Designing an antibody Fv against a Halobacteriales DUF5615 protein

The binder covered a surface of helices, strands and loops on a DUF5615 domain-containing protein from Halobacteriales, where aromatic side chains lay among charged ones. Nothing was tested at the bench: all structures and effects on binding were model predictions.

Target sequence: MAQLSFLADEHVKRSYIHALRGNGVDVVAVIEGDRTGQKDDVHLQRSSQRNLVVVTNDDDFVRLAQKQSHTGIVFYSEQNHDPSDFVTAIRRIDRFFSPDDMRNHVEWLENWL

Starting Fv: VH: QVQLVQSGAEVKKPGSSVKVSCKASGGSISRYIISWVRQAPGQGLEWMGWILSYVDALNYAQKFQGRVIITADESSNTAYMELNSLKSEDTAVYYCAKIDPRLFIQGPKGNHKDLDIWGQGTMVTVSS VL: DIVLTQTPLSLPVSLGDQASISCRSSQSLVDILGNNYLHWYLQKPGQSPKLLIYKASNRASGVPDRFSGSGSGTDFTLKISRVEAEDLGVYFCSQSLPRYPLTFGAGTKLELK

Folding the sequences together gives this model.
Amino acid sequence: MAQLSFLADEHVKRSYIHALRGNGVDVVAVIEGDRTGQKDDVHLQRSSQRNLVVVTNDDDFVRLAQKQSHTGIVFYSEQNHDPSDFVTAIRRIDRFFSPDDMRNHVEWLENWL
Amino acid sequence: QVQLVQSGAEVKKPGSSVKVSCKASGGSISRYIISWVRQAPGQGLEWMGWILSYVDALNYAQKFQGRVIITADESSNTAYMELNSLKSEDTAVYYCAKIDPRLFIQGPKGNHKDLDIWGQGTMVTVSS
Amino acid sequence: DIVLTQTPLSLPVSLGDQASISCRSSQSLVDILGNNYLHWYLQKPGQSPKLLIYKASNRASGVPDRFSGSGSGTDFTLKISRVEAEDLGVYFCSQSLPRYPLTFGAGTKLELK
């Protein structure tokens, strides 16, 4: 099954991104590859062009995604996950879902803890 | 077509343990979220926990934490639920059920037939 | 835990009647996407439960269109436009709101007068 690739938006803690990469998760961070403060619709366009699953805790971004097609979102509502728990959940999602399964789909990270 | 077949009825004494099996056919048990739900006679349904062994995910309901053990064996294609320190209140029908997690998320994905599959149930009677 | 309260607990009907069953939740079941994580099951006598309606209003595969679900937030209704003998049994609502344990209503027994 094809491995997922992720885009962590600007709200995702650096500790999560570091832990994800340290555990072999393919993740691009908005801060590293993008201009901070861009509108949510720009992030959605970028994720679609590169077939990336967006990792976010931003309610507004998820609502924007409802209005159009997208390549998948992993949403989390708890702000203080341990980095190891965050990695565990993302790796479970990555193993369970194909890119096609994620198309137009929003998955709650907390379902995988 | 996926089916779940459970082990037979059991009569148990208080303080003992029971282990109920749930054998899958038509697919690999490791690829499913297998939930365990019980129903006391004439009562409603009570969720006990779930397992998704493909990704080593396991969750127990708080009420059963410390008394329930949920496992899966890929080689026999069978999930198990063990309930320890049985009490008369544990008299119930115990169900295993495959519930597709994508059922509960935004938008349908592909063919969504058989979104829930339940075993036939296993009656466990706890009496002295 | 989220408490689901069903009314009535017993619903005597004649074949051909309309039937209406209510489920109220102790807290809102709608997520940031507008999904209502409220589902309906039918347990026929001597059988396992079977999914009837998911996400408040969507019929599961093979469910006749005489079954309809409605409601949002905390108040939900299941309706049967014309009761048939095969519809007799116990109806349960359930909720699967992310981050919360799965819970069920106490059930409504649909039975002949």
């Amino acid at each position: 099954m094809a491995q997922l690739s992720f885009l962590a938006d600007e709200h995702v803690k650096r500790s999560y991104i570091h832990a994800l990469r340290g555990n072999g998760v393919d993740v691009v961070a908005v801060i590293e590859g993008d201009r901070t403060g861009q509108k949510d619709d720009v992030h959605l366009q970028r994720s679609s062009q590169r077939n990336l699953v967006v990792v976010t805790n931003d309610d507004d971004f998820v609502r924007l995604a409802q209005k159009q097609s997208h390549t998948g979102i992993v949403f989390y509502s708890e702000q203080n996950h341990d980095p190891s728990d965050f990695v565990t959940a993302i790796r479970r999602i990555d193993r369970f879902f194909s890119p096609d399964d994620m198309r137009n789909h929003v998955e709650w990270l907390e379902n995988w803890l | 077509q996926v089916q779940l077949v459970q082990s037979g009825a059991e009569v148990k004494k208080p303080g003992s343990s029971v282990k109920v099996s749930c054998k899958a056919s038509g697919g690999s048990i490791s690829r499913y979220i297998i939930s365990w739900v019980r129903q006391a006679p004439g009562q409603g349904l009570e969720w006990m926990g779930w397992i998704l062994s493909y990704v080593d995910a396991l969750n127990y309901a708080q009420k059963f934490q410390g008394r329930v053990i949920i496992t899966a064996d890929e080689s026999s294609n069978t999930a198990y639920m063990e309930l320890n320190s049985l009490k008369s209140e544990d008299t119930a029908v115990y169900y295993c059920a495959k519930i597709d997690p994508r059922l509960f998320i935004q938008g349908p994905k592909g063919n969504h037939k058989d979104l829930d599959i339940w075993g036939q149930g296993t009656m466990v009677t706890v009496s002295s | 835990d989220i408490v689901l309260t069903q009314t009535p607990l017993s619903l005597p009907v004649s074949l051909g009647d309309q039937a209406s069953i209510s489920c109220r939740s102790s807290q809102s079941l709608v997520d940031i996407l507008g999904n209502n994580y409220l589902h309906w099951y039918l347990q026929k006598p001597g059988q396992s439960p079977k999914l009837l309606i998911y996400k408040a209003s969507n019929r599961a595969s093979g469910v006749p269109d005489r079954f309809s679900g409605s409601g949002s937030g905390t108040d939900f209704t299941l309706k049967i436009s014309r009761v048939e003998a095969e519809d007799l049994g116990v109806y349960f609502c359930s909720q699967s709101l992310p981050r919360y344990p799965l819970t069920f209503g106490a059930g409504t027994k649909l039975e002949l007068k």

Residues were numbered sequentially along each chain, not by an antibody scheme. Each mutant was built on, and compared with, the best design so far, called the incumbent.

1. The first mutant had tryptophan in place of heavy-chain Ile105, a CDR-H3 residue resting against the target's His105. It ranked level with the starting design, which stayed. The indole lay on the target's Asn111 and Trp112 while heavy-chain Gln106 took over the histidine contact, apparently an even trade.

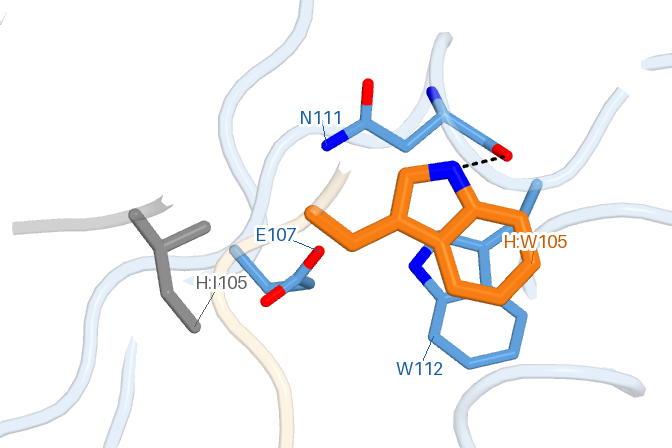
Tryptophan (orange) in place of heavy-chain Ile105 (gray, overlaid from the old binder), with the target's Glu107, Asn111 and Trp112 in blue. In every panel, a dashed line is a polar contact in that particular model; a bond that most other predictions lack is treated as absent in the text.

2. Tyrosine went in place of heavy-chain Asp56, which made a backbone hydrogen bond to the target's Arg92, and leucine in place of light-chain Pro98, which touched the target's Trp108. The pair was predicted to weaken binding and was dropped. Both contacts survived, leaving the decline unexplained, though losing an acid near arginines or proline's rigidity could have mattered.

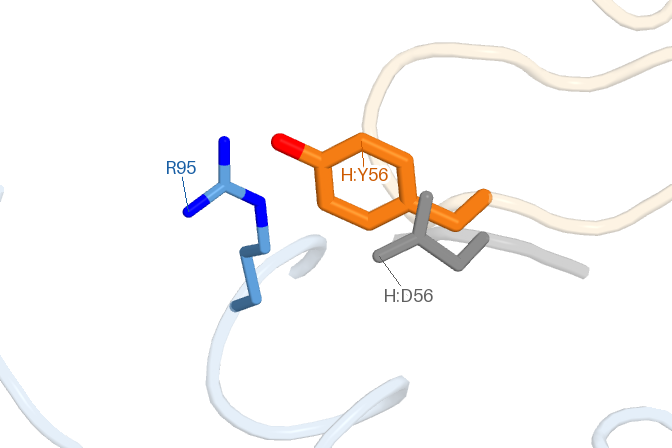
Tyrosine in place of heavy-chain Asp56, with the target's Arg95.

3. Next came histidine in place of heavy-chain Ile105, the residue against the target's His105. This mutant ranked higher and became the incumbent. The new histidine held no steady contact, but heavy-chain Pro101 reached the target's Trp112, light-chain Leu33 reached its Trp108, and light-chain Ile32 gained a backbone hydrogen bond to its Arg63. The benefit was probably indirect, through how the loops settled.

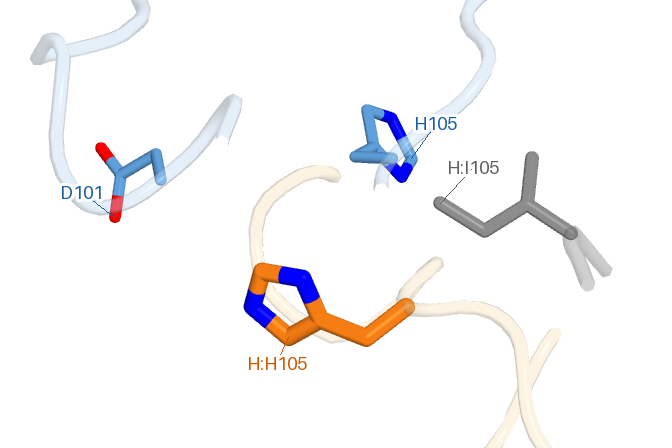
Histidine in place of heavy-chain Ile105, old binder overlaid, with the target's Asp101 and His105.

4. In CDR-H2, phenylalanine went in place of heavy-chain Tyr54, which touched the target's Phe96 and made a backbone hydrogen bond to its Arg95. Leucine went in place of heavy-chain Ala57, which touched the target's Arg92. Predicted binding hardly moved, and neither was kept. Leucine also reached the target's Trp112 and Leu113, but losses elsewhere, including a salt bridge from heavy-chain Asp56 to the target's Arg95, may have offset that.

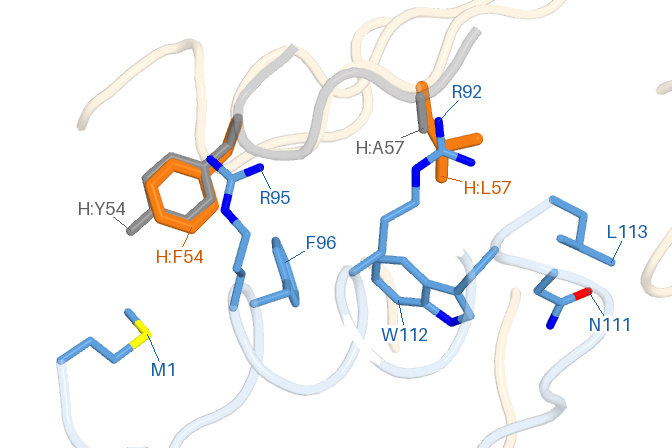
Phenylalanine and leucine in place of heavy-chain Tyr54 and Ala57, with target residues including Arg92, Arg95, Phe96 and Trp112.

5. This mutant carried aspartate in place of heavy-chain Pro101, which sat on the target's Phe96 and Trp112, and glutamate in place of light-chain Asp31, which touched the target's Trp108. It was predicted to bind more weakly and was discarded. Glutamate kept its contact, but aspartate lost both. A charge ill suited to aromatic rings was the likelier culprit, though neither mutation was tested alone.

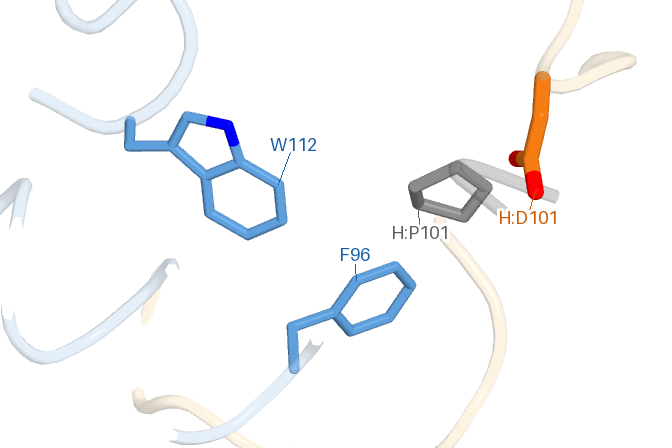
Aspartate in place of heavy-chain Pro101, with the target's Phe96 and Trp112.

6. Phenylalanine in place of heavy-chain Tyr54, beside the target's Arg95 and Phe96, was now paired with isoleucine in place of light-chain Leu33, which lay on the target's Gln66, Val106 and Trp108. The incumbent held, as the mutant ranked lower. Isoleucine kept those partners, but heavy-chain residues 54 and 55 left the target's Phe96, and heavy-chain Pro101 left its Trp112. Either mutation might have loosened this aromatic packing.

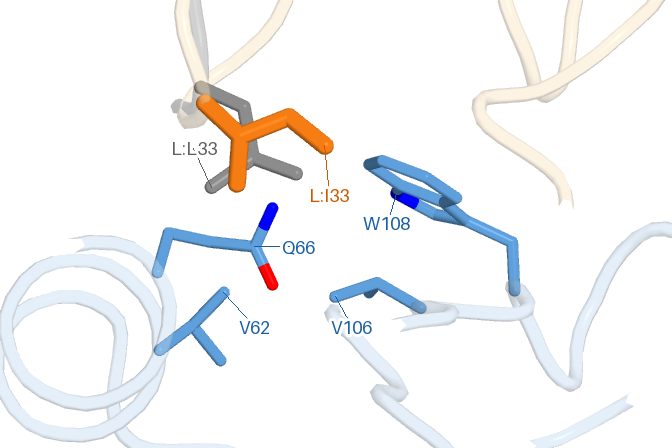
Isoleucine in place of light-chain Leu33, with the target's Val62, Gln66, Val106 and Trp108.

7. Leucine in place of heavy-chain Ala57, against the target's Arg92, came with glycine in place of light-chain Arg99, which touched the target's Glu110 and formed a salt bridge with its Glu78. Together they were predicted to strengthen binding, and both were kept. Leucine again reached the target's Trp112 and Leu113, glycine made a backbone hydrogen bond to its Asn111, and heavy-chain Asn59 bonded to the backbone of its Leu113. A closer fit around the target's C-terminus perhaps outweighed the salt bridge.

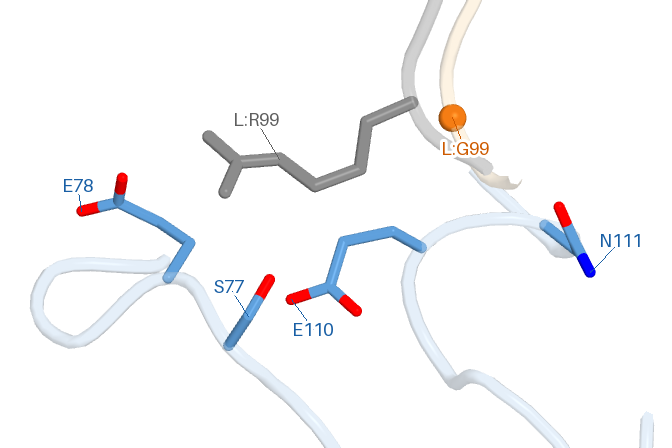
Glycine in place of light-chain Arg99, with the target's Ser77, Glu78, Glu110 and Asn111.

8. In CDR-H1, phenylalanine went in place of heavy-chain Ile33, which had no steady target contact. The change was predicted to boost binding and was carried forward. The ring only grazed the target's Asn111 and Trp112; light-chain Pro98 gained contact with that asparagine, while several nearby contacts disappeared. Better filling of space between the loops was possible, but the contacts gave no clear explanation.

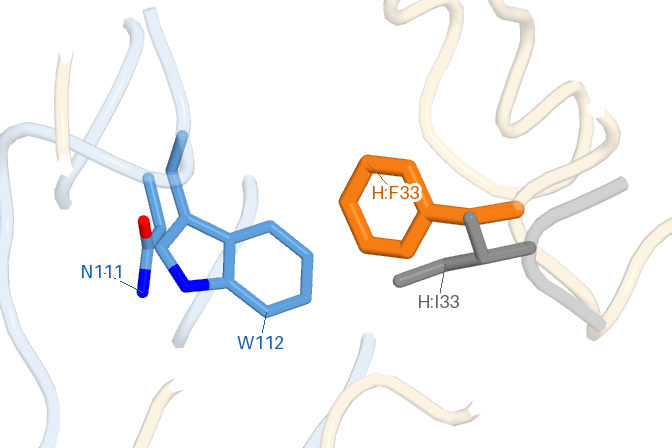
Phenylalanine in place of heavy-chain Ile33, with the target's Asn111 and Trp112.

9. Isoleucine was tried in place of heavy-chain Leu52, which pressed against the target's Phe96 and Trp112. The ranking was essentially unchanged, so leucine stayed. Isoleucine touched the same rings, suggesting that either hydrophobic isomer fitted.

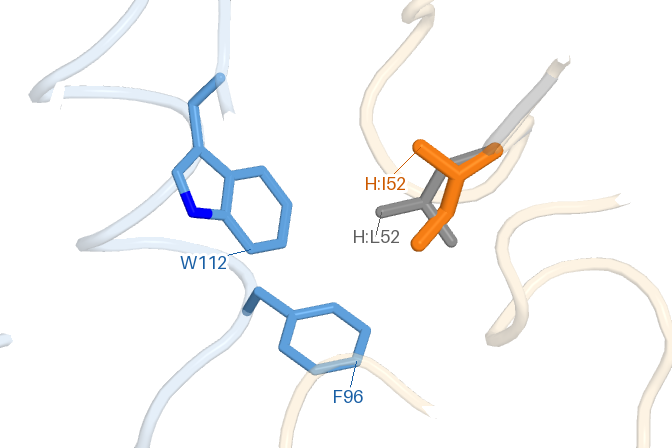
Isoleucine in place of heavy-chain Leu52, with the target's Phe96 and Trp112.

10. Isoleucine in place of heavy-chain Leu52 returned, alongside alanine in place of heavy-chain Val55 and asparagine in place of light-chain Asp31. On the target, Leu52 had touched Phe96 and Trp112, Val55 those rings and Arg92, and Asp31 had touched Trp108. The mutant ranked far lower and was rejected. Isoleucine and asparagine kept their partners, but alanine lost both rings and a backbone hydrogen bond to Arg92. Since isoleucine alone had been neutral, trimming the valine was the leading suspect, though the lost light-chain charge could have contributed.

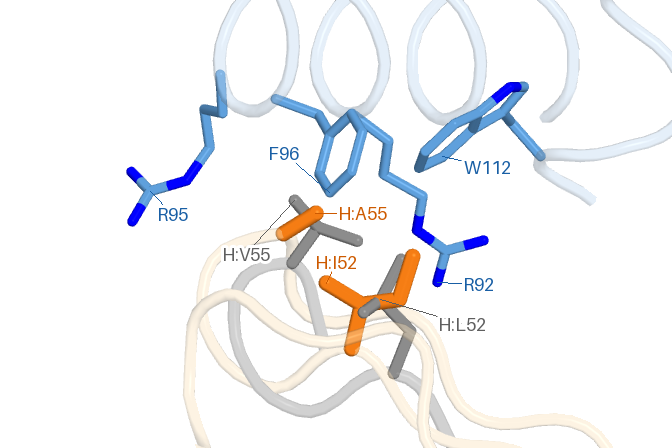
Alanine and isoleucine in place of heavy-chain Val55 and Leu52, with the target's Arg92, Arg95, Phe96 and Trp112.

11. Serine went in place of heavy-chain Asn111, a CDR-H3 residue without a steady target partner. Binding was predicted to stay about the same, and the incumbent remained. Serine found no partner either, which probably explained the indifference.

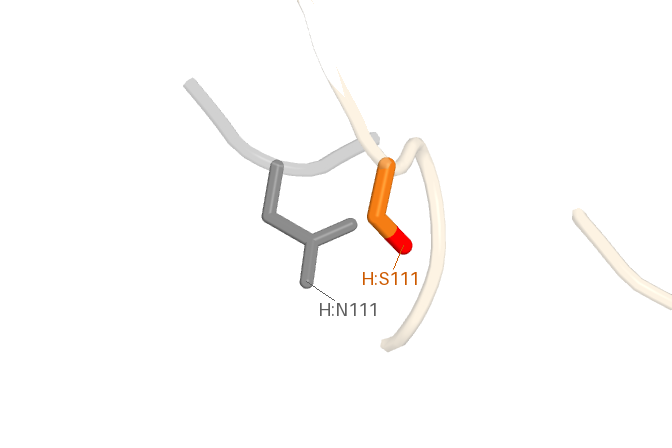
Serine in place of heavy-chain Asn111, with no target residue close enough to draw.

12. Three heavy-chain mutations came together: lysine in place of Arg102, which had no steady contact; arginine in place of His105, which by now bonded to the target's His105 and touched its Glu107; and arginine in place of Lys109, which brushed the target's Arg103. Predicted to bind more tightly, this mutant became the incumbent. Neither new arginine held a contact. Lysine, however, lay along the target's Phe96 and Phe97, bonded to the Phe96 backbone and formed a salt bridge with its Asp101. A hydrocarbon stem with a positive tip plausibly suited that spot, although its effect was not isolated.

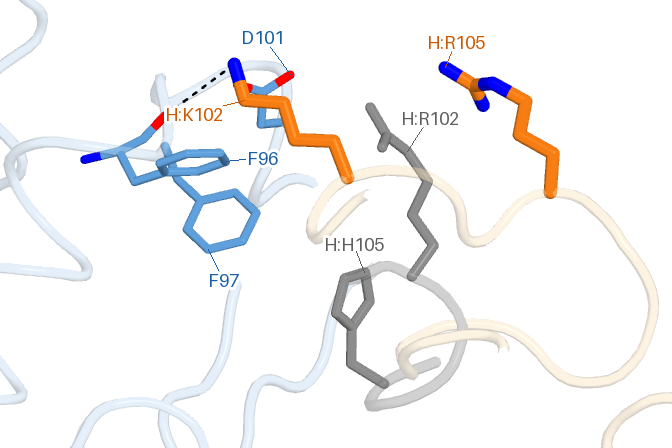
Lysine and arginine in place of heavy-chain Arg102 and His105, old binder overlaid, with the target's Phe96, Phe97 and Asp101.

13. Glycine was put in place of heavy-chain Tyr54, which lay against the target's Arg95 and Phe96 and made a backbone hydrogen bond to the arginine. The mutant ranked about even and was not adopted. Glycine held no steady contact, so the tyrosine apparently contributed less than its contacts implied.

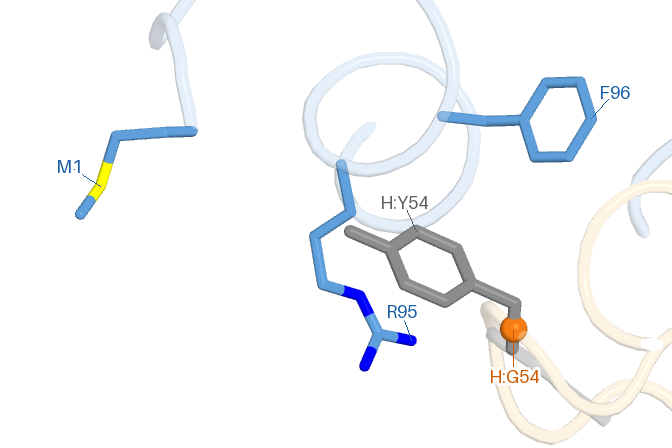
Glycine in place of heavy-chain Tyr54, with the target's Met1, Arg95 and Phe96.

14. Threonine went in place of heavy-chain Gly110, which skimmed the target's His105. It was predicted to diminish binding and was set aside. Threonine made no steady contact. Heavy-chain Arg105 gained the target's His105, but heavy-chain Pro101 and Lys102 lost their aromatic packing, suggesting that a branched residue distorted CDR-H3.

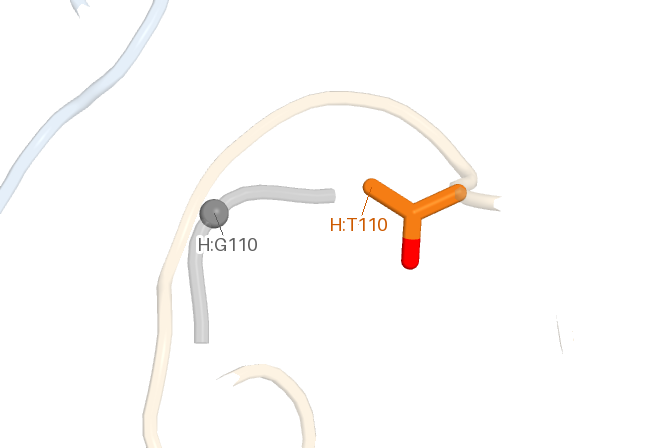
Threonine in place of heavy-chain Gly110, old binder overlaid, with no target residue close enough to draw.

Mutant 12 was the best overall, ranking far higher than the start, with a confidently predicted interface. It carried heavy-chain Phe33, Leu57, Lys102, Arg105 and Arg109, and light-chain Gly99.

Final Fv: VH: QVQLVQSGAEVKKPGSSVKVSCKASGGSISRYFISWVRQAPGQGLEWMGWILSYVDLLNYAQKFQGRVIITADESSNTAYMELNSLKSEDTAVYYCAKIDPKLFRQGPRGNHKDLDIWGQGTMVTVSS VL: DIVLTQTPLSLPVSLGDQASISCRSSQSLVDILGNNYLHWYLQKPGQSPKLLIYKASNRASGVPDRFSGSGSGTDFTLKISRVEAEDLGVYFCSQSLPGYPLTFGAGTKLELK

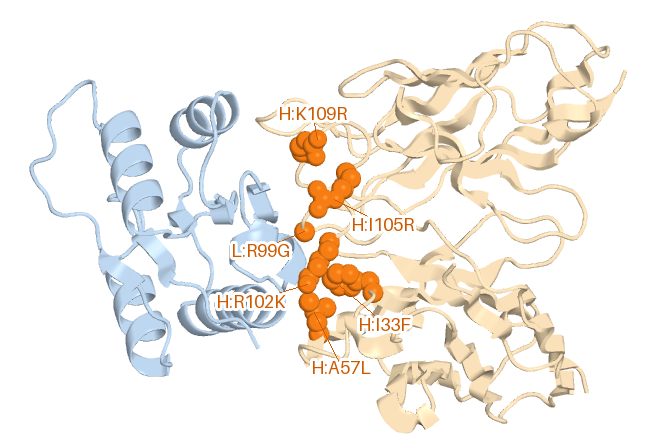
The final complex, with the target pale blue, the binder pale orange and side chains that differ from the start as orange spheres.

The predictions favored nonpolar cover for the target's Phe96 and Trp112, supplied by heavy-chain Leu52, Val55, Leu57 and Pro101, with heavy-chain Lys102 reaching the target's Asp101. Light-chain Ile32, Leu33 and Pro98 covered a second hydrophobic patch around the target's Val62, Phe75, Val106 and Trp108. Phenylalanine was preferred at heavy-chain 33, and glycine at light-chain 99 accompanied a gain, while heavy-chain 54 and 111 tolerated smaller residues. The changes to avoid were threonine at heavy-chain 110 and, on the evidence of combined mutants only, shrinking heavy-chain Val55, putting a charge at heavy-chain 101, or replacing heavy-chain Asp56 and light-chain Leu33 or Pro98.